Q: What is the target?

A: It is a PqqD family protein from Brevibacillus antibioticus, or possibly one domain of it. The site spans several strands, their loops and a neighbouring helical surface.

Q: The target sequence is MNLKYKIMETVSSVDIDGQRYLMDSKTANYFSLDPISIYVWEMLKESNDFETIVIRVVAEYNAQKEDVIVDIQSFIHDLIENGLLKVVS

The starting design, an 84-residue minibinder, is MIKIYADVVKKKYKFEYGNYVVTAYIFKHNNGIIVAVFVEDKDDPDDRSFYYLYVKDGKIKVFAENGNEEIEDFVIEKAKELAK

The predicted pose of the binder on its target:
């Protein structure tokens, strides 16, 4: 099943001195992202589904597909657990 | 590999400016601070503006997402006050 996601409206991001922050205005929680997470976040902002995100990460970083799937699933799970993202399909 | 690192903001301010509700958070970044400012229109809560002020060594950098020219000067001046 190919999932689609929506970023919660209370969440914004900023890049300061090479560090990306996500800030949730509702909870007062903030988060920092590593470089690959920033790339995935930008694709989530563009409403890409899970399979498209995997394909692009594999191509961009010349990475093993099986590893990318696990990492993206973990990242998305963390976003959902922290209330930053939800599944819409 | 792909990871987020969560933390909790300890300084939080909320106030109103005209028809807007303004929420501000302060957190550390390197040897400076970031003032994150979120602005909601009371009549259209889905229309949100985000400002970040990075204050370090007496210098200020301003970043905006979905900025609003009507309130920008107020937001910047207020964030400078909060950063002191």
């Amino acid at each position: 099943m190919n999932l689609k996601y929506k970023i919660m409206e209370t969440v914004s991001s900023v890049d300061i001195d090479g560090q990306r922050y996500l800030m949730d205005s509702k909870t007062a929680n903030y988060f920092s992202l590593d470089p690959i997470s920033i790339y995935v976040w930008e694709m989530l902002k563009e409403s890409n589904d899970f399979e498209t995100i995997v394909i692009r990460v594999v191509a961009e970083y010349n990475a093993q597909k099986e590893d990318v799937i696990v990492d993206i699933q973990s990242f998305i799970h963390d976003l959902i657990e922290n209330g930053l993202l939800k599944v819409v399909s | 590999m792909i990871k987020i690192y969560a933390d909790v903001v300890k300084k939080k301010y909320k106030f109103e400016y005209g028809n807007y509700v303004v929420t501000a958070y302060i957190f550390k970044h390197n040897n400076g601070i970031i003032v994150a400012v979120f602005v909601e229109d009371k009549d259209d809560p889905d229309d949100r503006s985000f400002y970040y002020l990075y204050v370090k060594d007496g210098k200020i950098k301003v970043f905006a997402e979905n900025g609003n020219e009507e309130i920008e000067d107020f937001v910047i001046e207020k964030a400078k006050e909060l950063a002191k």

How are mutations judged?

A: Each step is compared with the reference, the best design so far. All structures and changes in binding come from computation, not measurement.

Q: What does F27I do to the binder?

A: It is predicted to be helpful. F27, on the binder's third strand, lies against target Y21 and Y30; isoleucine keeps only Y30, and the pose shifts. A more compact hydrophobic side chain may let the surfaces settle together better. This design becomes the reference.

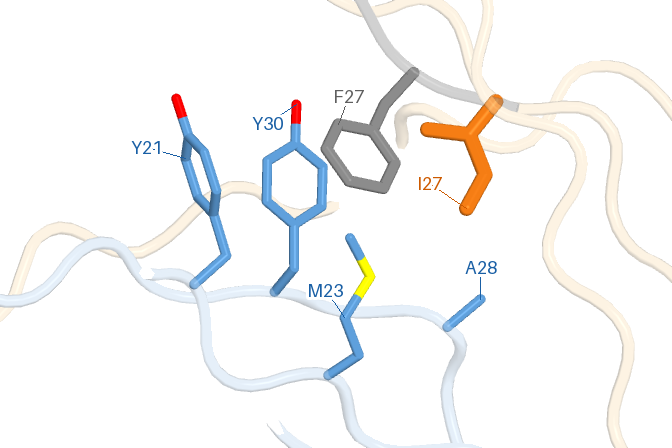
F27I near target Y21, M23 and Y30, with the old side chain gray, the new one orange and target residues blue. The close-ups each come from a single predicted structure, whose polar contacts are dashed; the text counts only contacts that most of the models share.

Q: Next come I4A, K12R and Y52W together.

A: Predicted affinity is higher, and all three carry forward. In the binder's loops, position 4 trades target F31 for F75, and R12 hydrogen-bonds to the target's K26 backbone, where lysine has no steady contact. On the fifth strand, the broader W52 keeps tyrosine's contacts with target S12, V14 and M23 and adds S13 and Y21. The pose shifts again, and no single mutation can take the credit.

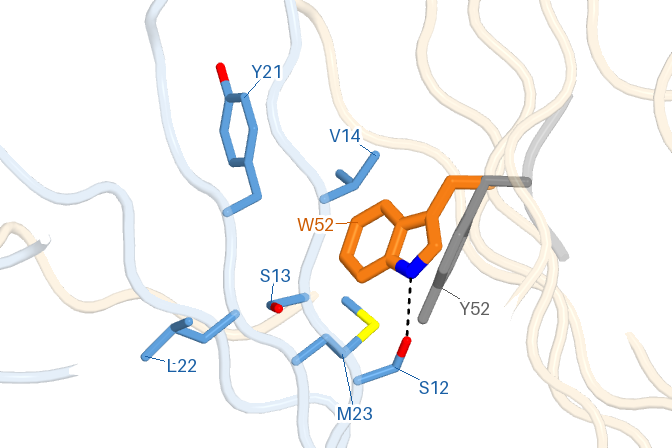
Y52W beside target S12, S13, V14, Y21 and M23.

Q: How does F50I fare?

A: It is far inferior by the score. F50, also on the fifth strand, covers target T10 and S12, while isoleucine reaches only S12. The flat ring probably spans this surface better.

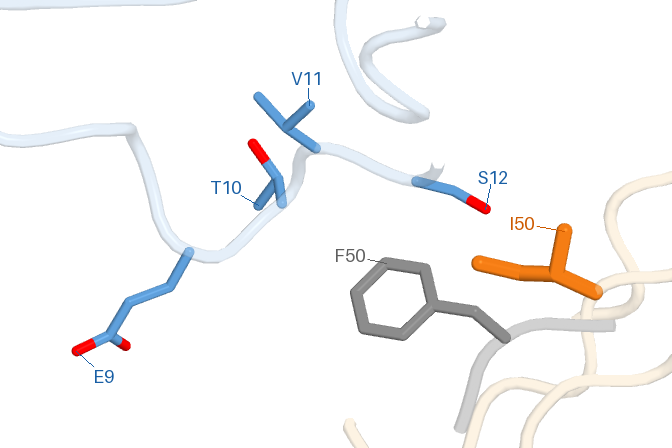
F50I beside target T10 and S12.

Q: And V9L?

A: Predicted affinity is lower. Either residue in this binder loop touches target M23 and Y30 and forms a backbone hydrogen bond with A28. The neighbouring binder V8 loses its contact with A28, so the longer leucine may disturb the local fit.

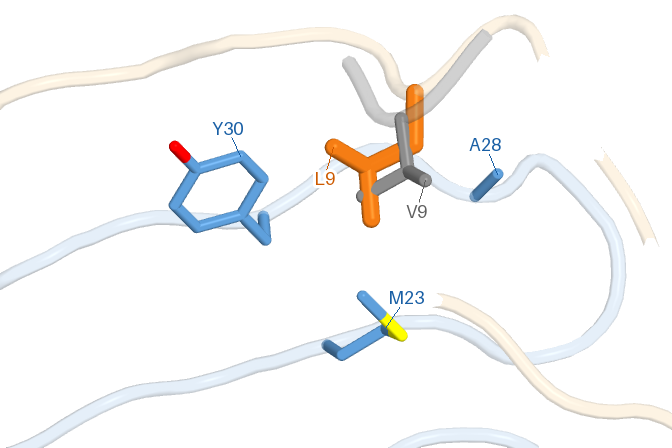
V9L among target M23, A28 and Y30.

Q: What about I27L, A36L and F38Y?

A: That design is much less likely to bind, by the model. L27 still meets target M23 and Y30. On the fourth strand, L36 presses on M23, which alanine only grazes, while Y38 keeps target S25 but loses M23. Crowding around the methionine is plausible, though the mutations cannot be separated.

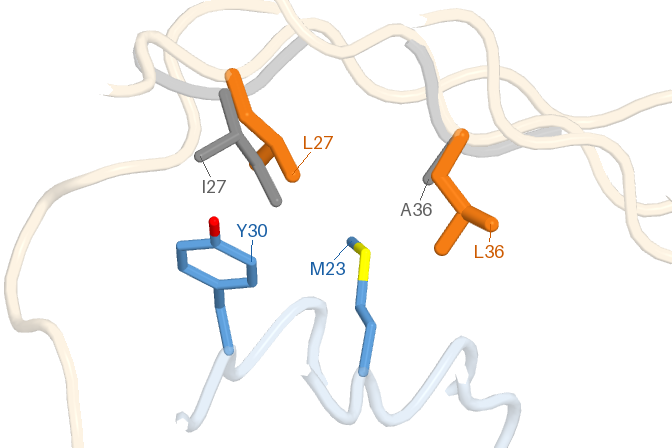
I27L and A36L near target M23 and Y30, with the old binder laid onto the new pose.

Q: What happens with Y5R?

A: It is superior by the score and becomes the reference. Both residues, on the binder's first strand, pair with target S32 through the backbone, so the local contacts do not explain the gain. Elsewhere, binder M1 gains packing and a backbone hydrogen bond with target D71, and A4 reaches target L33.

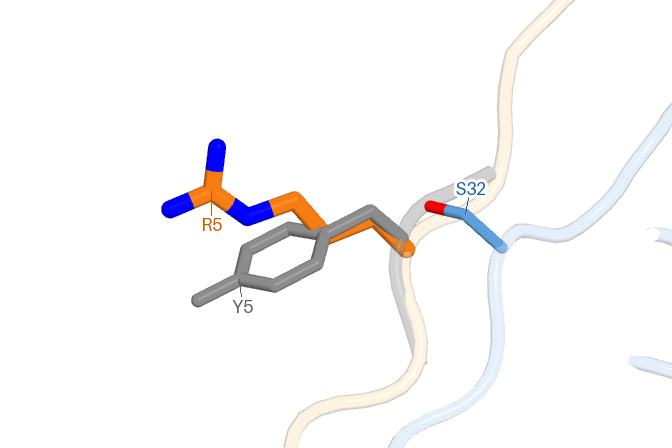
Y5R beside target S32.

Q: And R12M?

A: Predicted affinity is much lower. Methionine has no side-chain donor to replace arginine's hydrogen bond to the target's K26 backbone, and finds no steady contact. That bond probably helps anchor the binder loop.

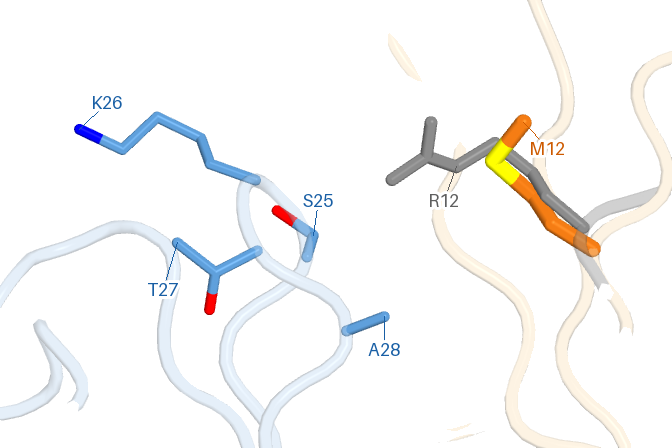
R12M near target S25, K26, T27 and A28.

Q: How about M1R, K3P and D7V?

A: The combination is predicted to be harmful. At the binder's N-terminus, R1 keeps the backbone bond to target D71 but gives up methionine's packing, including on hydrophobic I36, A63 and V68. P3 still touches target D34 but loses its backbone bond there, perhaps because proline lacks an amide hydrogen. V7 retains aspartate's contacts with target Y30. Each mutation's share is unclear.

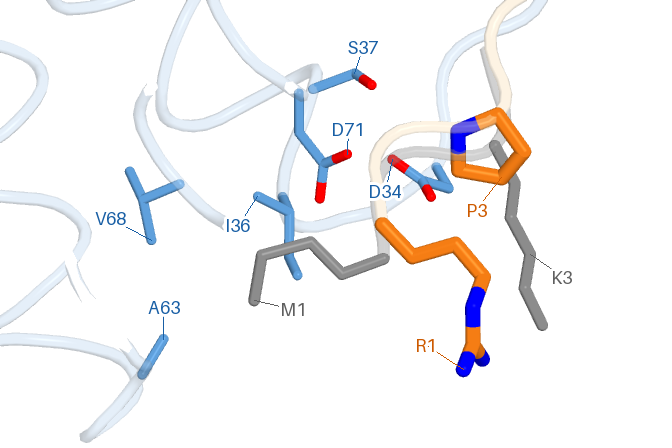
M1R and K3P near target D34, I36, A63, V68 and D71.

Q: Suppose M1R comes with F38Q and E69P.

A: By the model, binding is far less likely. R1 now only brushes target D34 and I36. Q38 hydrogen-bonds to target S25 but loses phenylalanine's contact with M23. Binder position 69, in a loop, has no steady target contact either way. Lost hydrophobic packing at two places may be the cost.

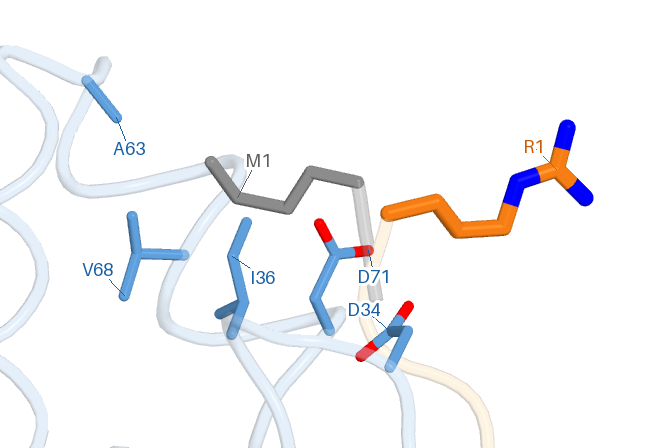
M1R near target D34, I36, A63, V68 and D71.

Q: What of N31T, F38Q and F63D?

A: They are predicted to be very harmful together. Binder loop position 31 stays clear of the target, and Q38 again loses target M23. On the sixth strand, F63 covers target V14 and I16, whereas aspartate keeps only V14 and brings a charge to a hydrophobic patch. Either lost ring could matter.

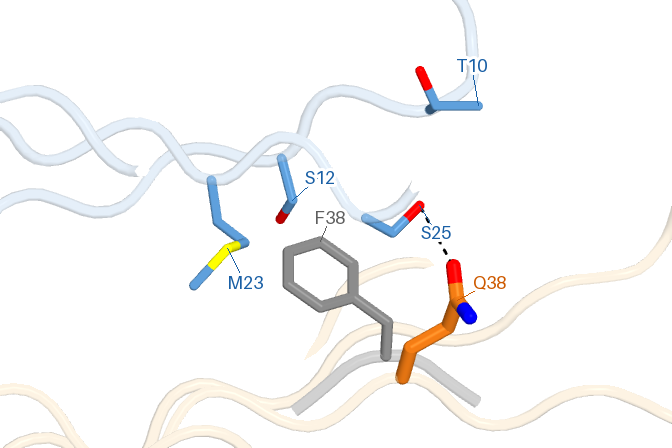
F38Q near target M23 and S25.

Q: What does M1F do?

A: It is predicted to be harmless, with about the same result, so the reference stays. Phenylalanine reproduces methionine's contacts with target I36, A63, V68 and D71, including the backbone bond. This spot appears to accept either hydrophobic shape.

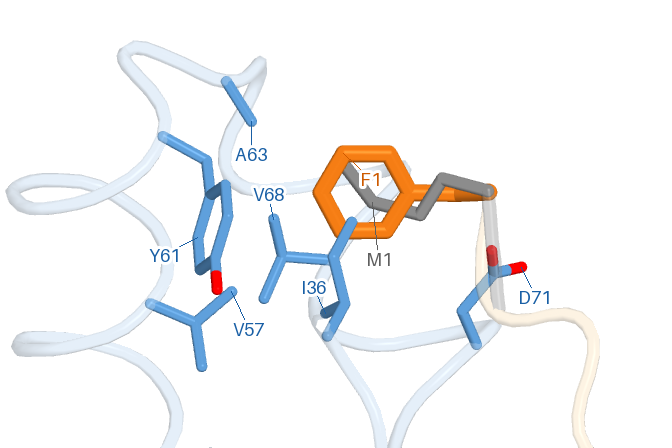
M1F among target I36, A63, V68 and D71.

Q: Now Y25Q, F38Y and E65S?

A: The result is far inferior by the score. Y25, on the third strand, rests on target M23 and A28 and hydrogen-bonds to the S25 backbone; glutamine keeps only A28. Y38 also loses M23, and S65, on the sixth strand, drops glutamate's hydrogen bond to target S12. All three shed contacts, so none can be singled out.

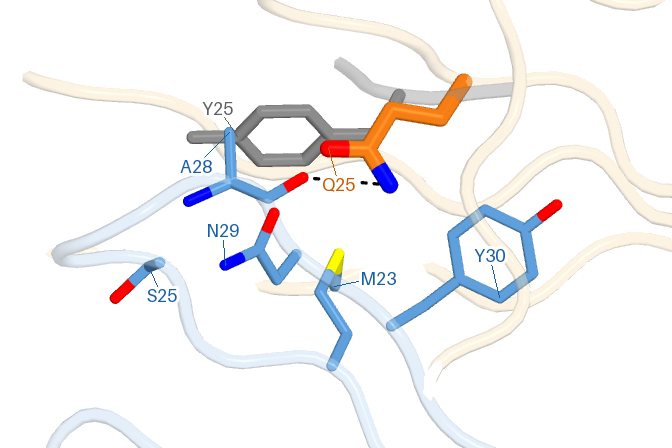
Y25Q near target M23, S25 and A28.

Q: How does I27S compare?

A: Predicted affinity is far lower. Isoleucine sits against target Y30, which serine hardly reaches. Given the earlier gain over phenylalanine, this position seems to suit a medium-sized hydrophobic group, with serine too small and polar.

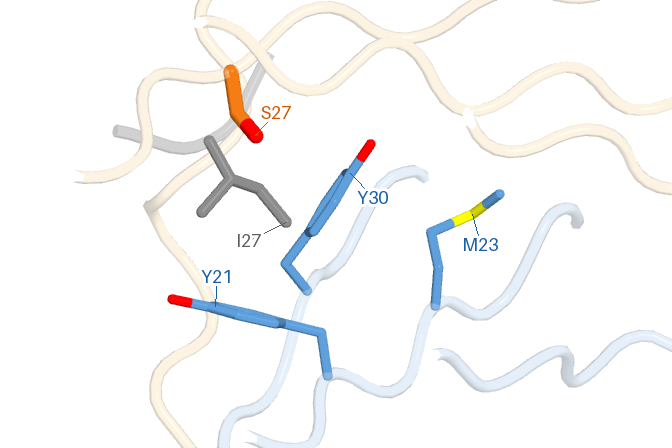
I27S near target Y21, M23 and Y30.

Q: And D7V alone?

A: It is predicted to be very harmful. Both residues, on the first strand, touch target Y30 and pair with its backbone, so these contacts offer no explanation. Binder A4 does lose target L33 and D34. The drop is larger than when D7V accompanies M1R and K3P, a sign that effects need not add up.

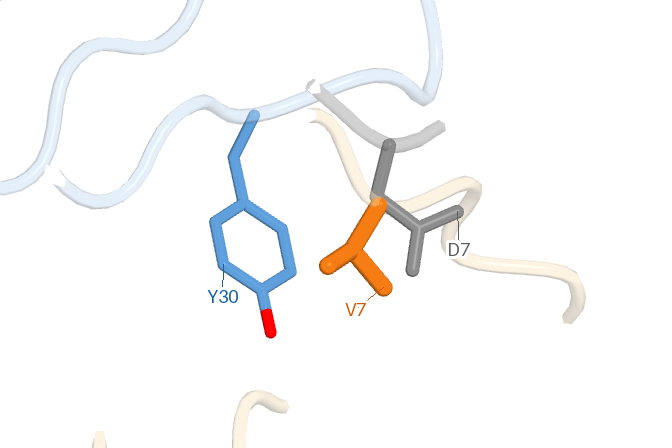
D7V beside target Y30.

Q: What about I2L, K3R and F50W?

A: The design is much less likely to bind, by the model. L2 gains target S37 and V40 but loses I72. R3 adds backbone bonding to target D34 and S37, and W50 trades target T10 for M23 and S25. Meanwhile, binder M1 loses target V68, and A4 loses L33 and D34. The new contacts evidently do not compensate, but the culprit is uncertain.

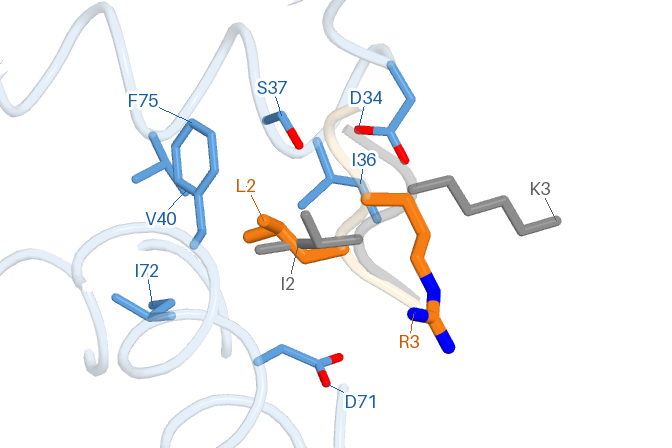
I2L and K3R near target D34, S37, V40, I72 and F75.

Q: What does F38Q do by itself?

A: Predicted affinity is much lower. Glutamine gains a hydrogen bond to target S25 but leaves M23. Tyrosine here, tried only in combinations, also loses M23, suggesting that phenylalanine's nonpolar contact with the methionine is what counts.

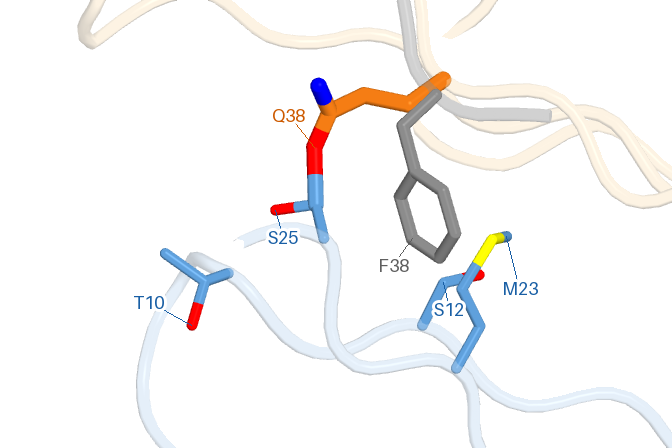
F38Q beside target M23 and S25.

Q: And F50I, now that the reference carries R5?

A: It is again far inferior by the score, keeping target S12 and losing T10. Tryptophan, in its combination, also loses T10, so phenylalanine's particular fit may matter more than size.

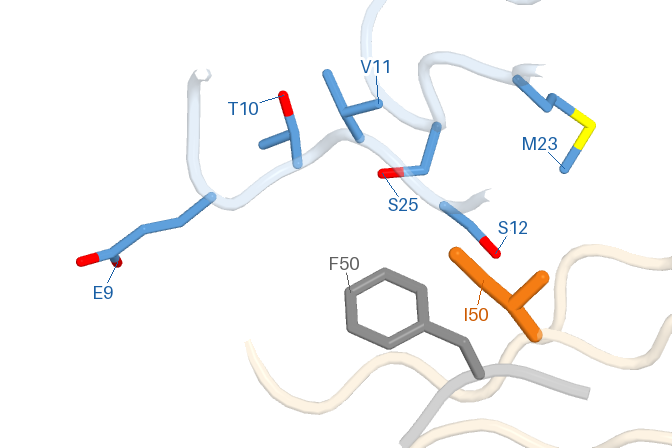
F50I near target T10 and S12.

Q: How does Y25H fare?

A: It is predicted to be harmful. Histidine touches and hydrogen-bonds to target Y30, giving up tyrosine's contacts with M23, A28 and the S25 backbone. Like glutamine, it may be too short to reach that backbone.

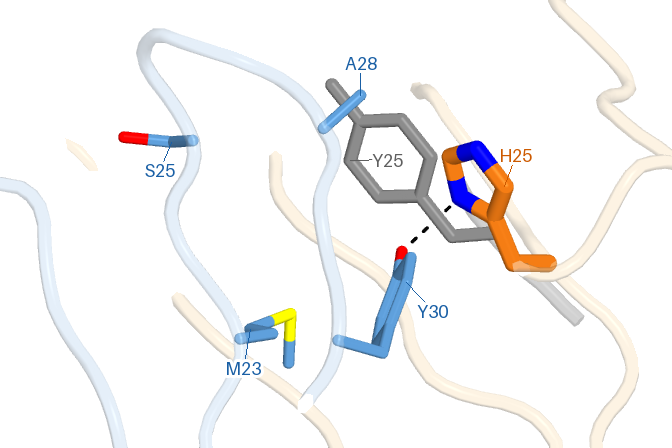
Y25H among target M23, S25, A28 and Y30.

Q: Which design is best overall?

A: The one carrying I4A, Y5R, K12R, F27I and Y52W. Its predicted affinity is far higher than the starting design's, and its interface is modelled with confidence.

Its sequence is MIKARADVVKKRYKFEYGNYVVTAYIIKHNNGIIVAVFVEDKDDPDDRSFYWLYVKDGKIKVFAENGNEEIEDFVIEKAKELAK

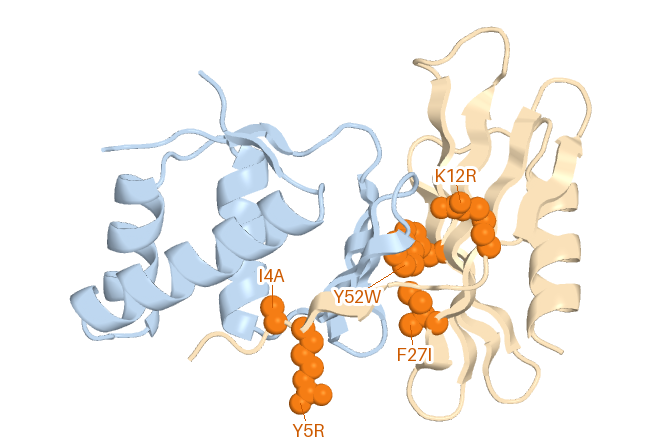
The final complex, with the target pale blue, the binder pale orange and side chains that differ from the start as orange spheres.

Q: What does this target want from a binder?

A: The predictions favor a strand that pairs with the backbone of target A28, Y30 and S32, with binder R5, D7 and a compact V9. Beside it, they favor hydrophobic cover for target M23 and Y30: tyrosine at binder position 25, isoleucine at 27 and phenylalanine at 38. Binder F50 spans target T10 and S12, and R12 supplies a hydrogen bond to the target's K26 backbone.

Binder W52 and F63 cover the region around target V14, while methionine or phenylalanine at position 1 joins I2 against the helices. Evidence for W52, F63 and I2 comes only from contacts and combined mutations.

The predictions disfavor serine at binder position 27, glutamine at 38, isoleucine at 50, histidine at 25, methionine at 12, valine at 7 and leucine at 9. Above all, they discourage trading a well-fitted hydrophobic contact for a new hydrogen bond.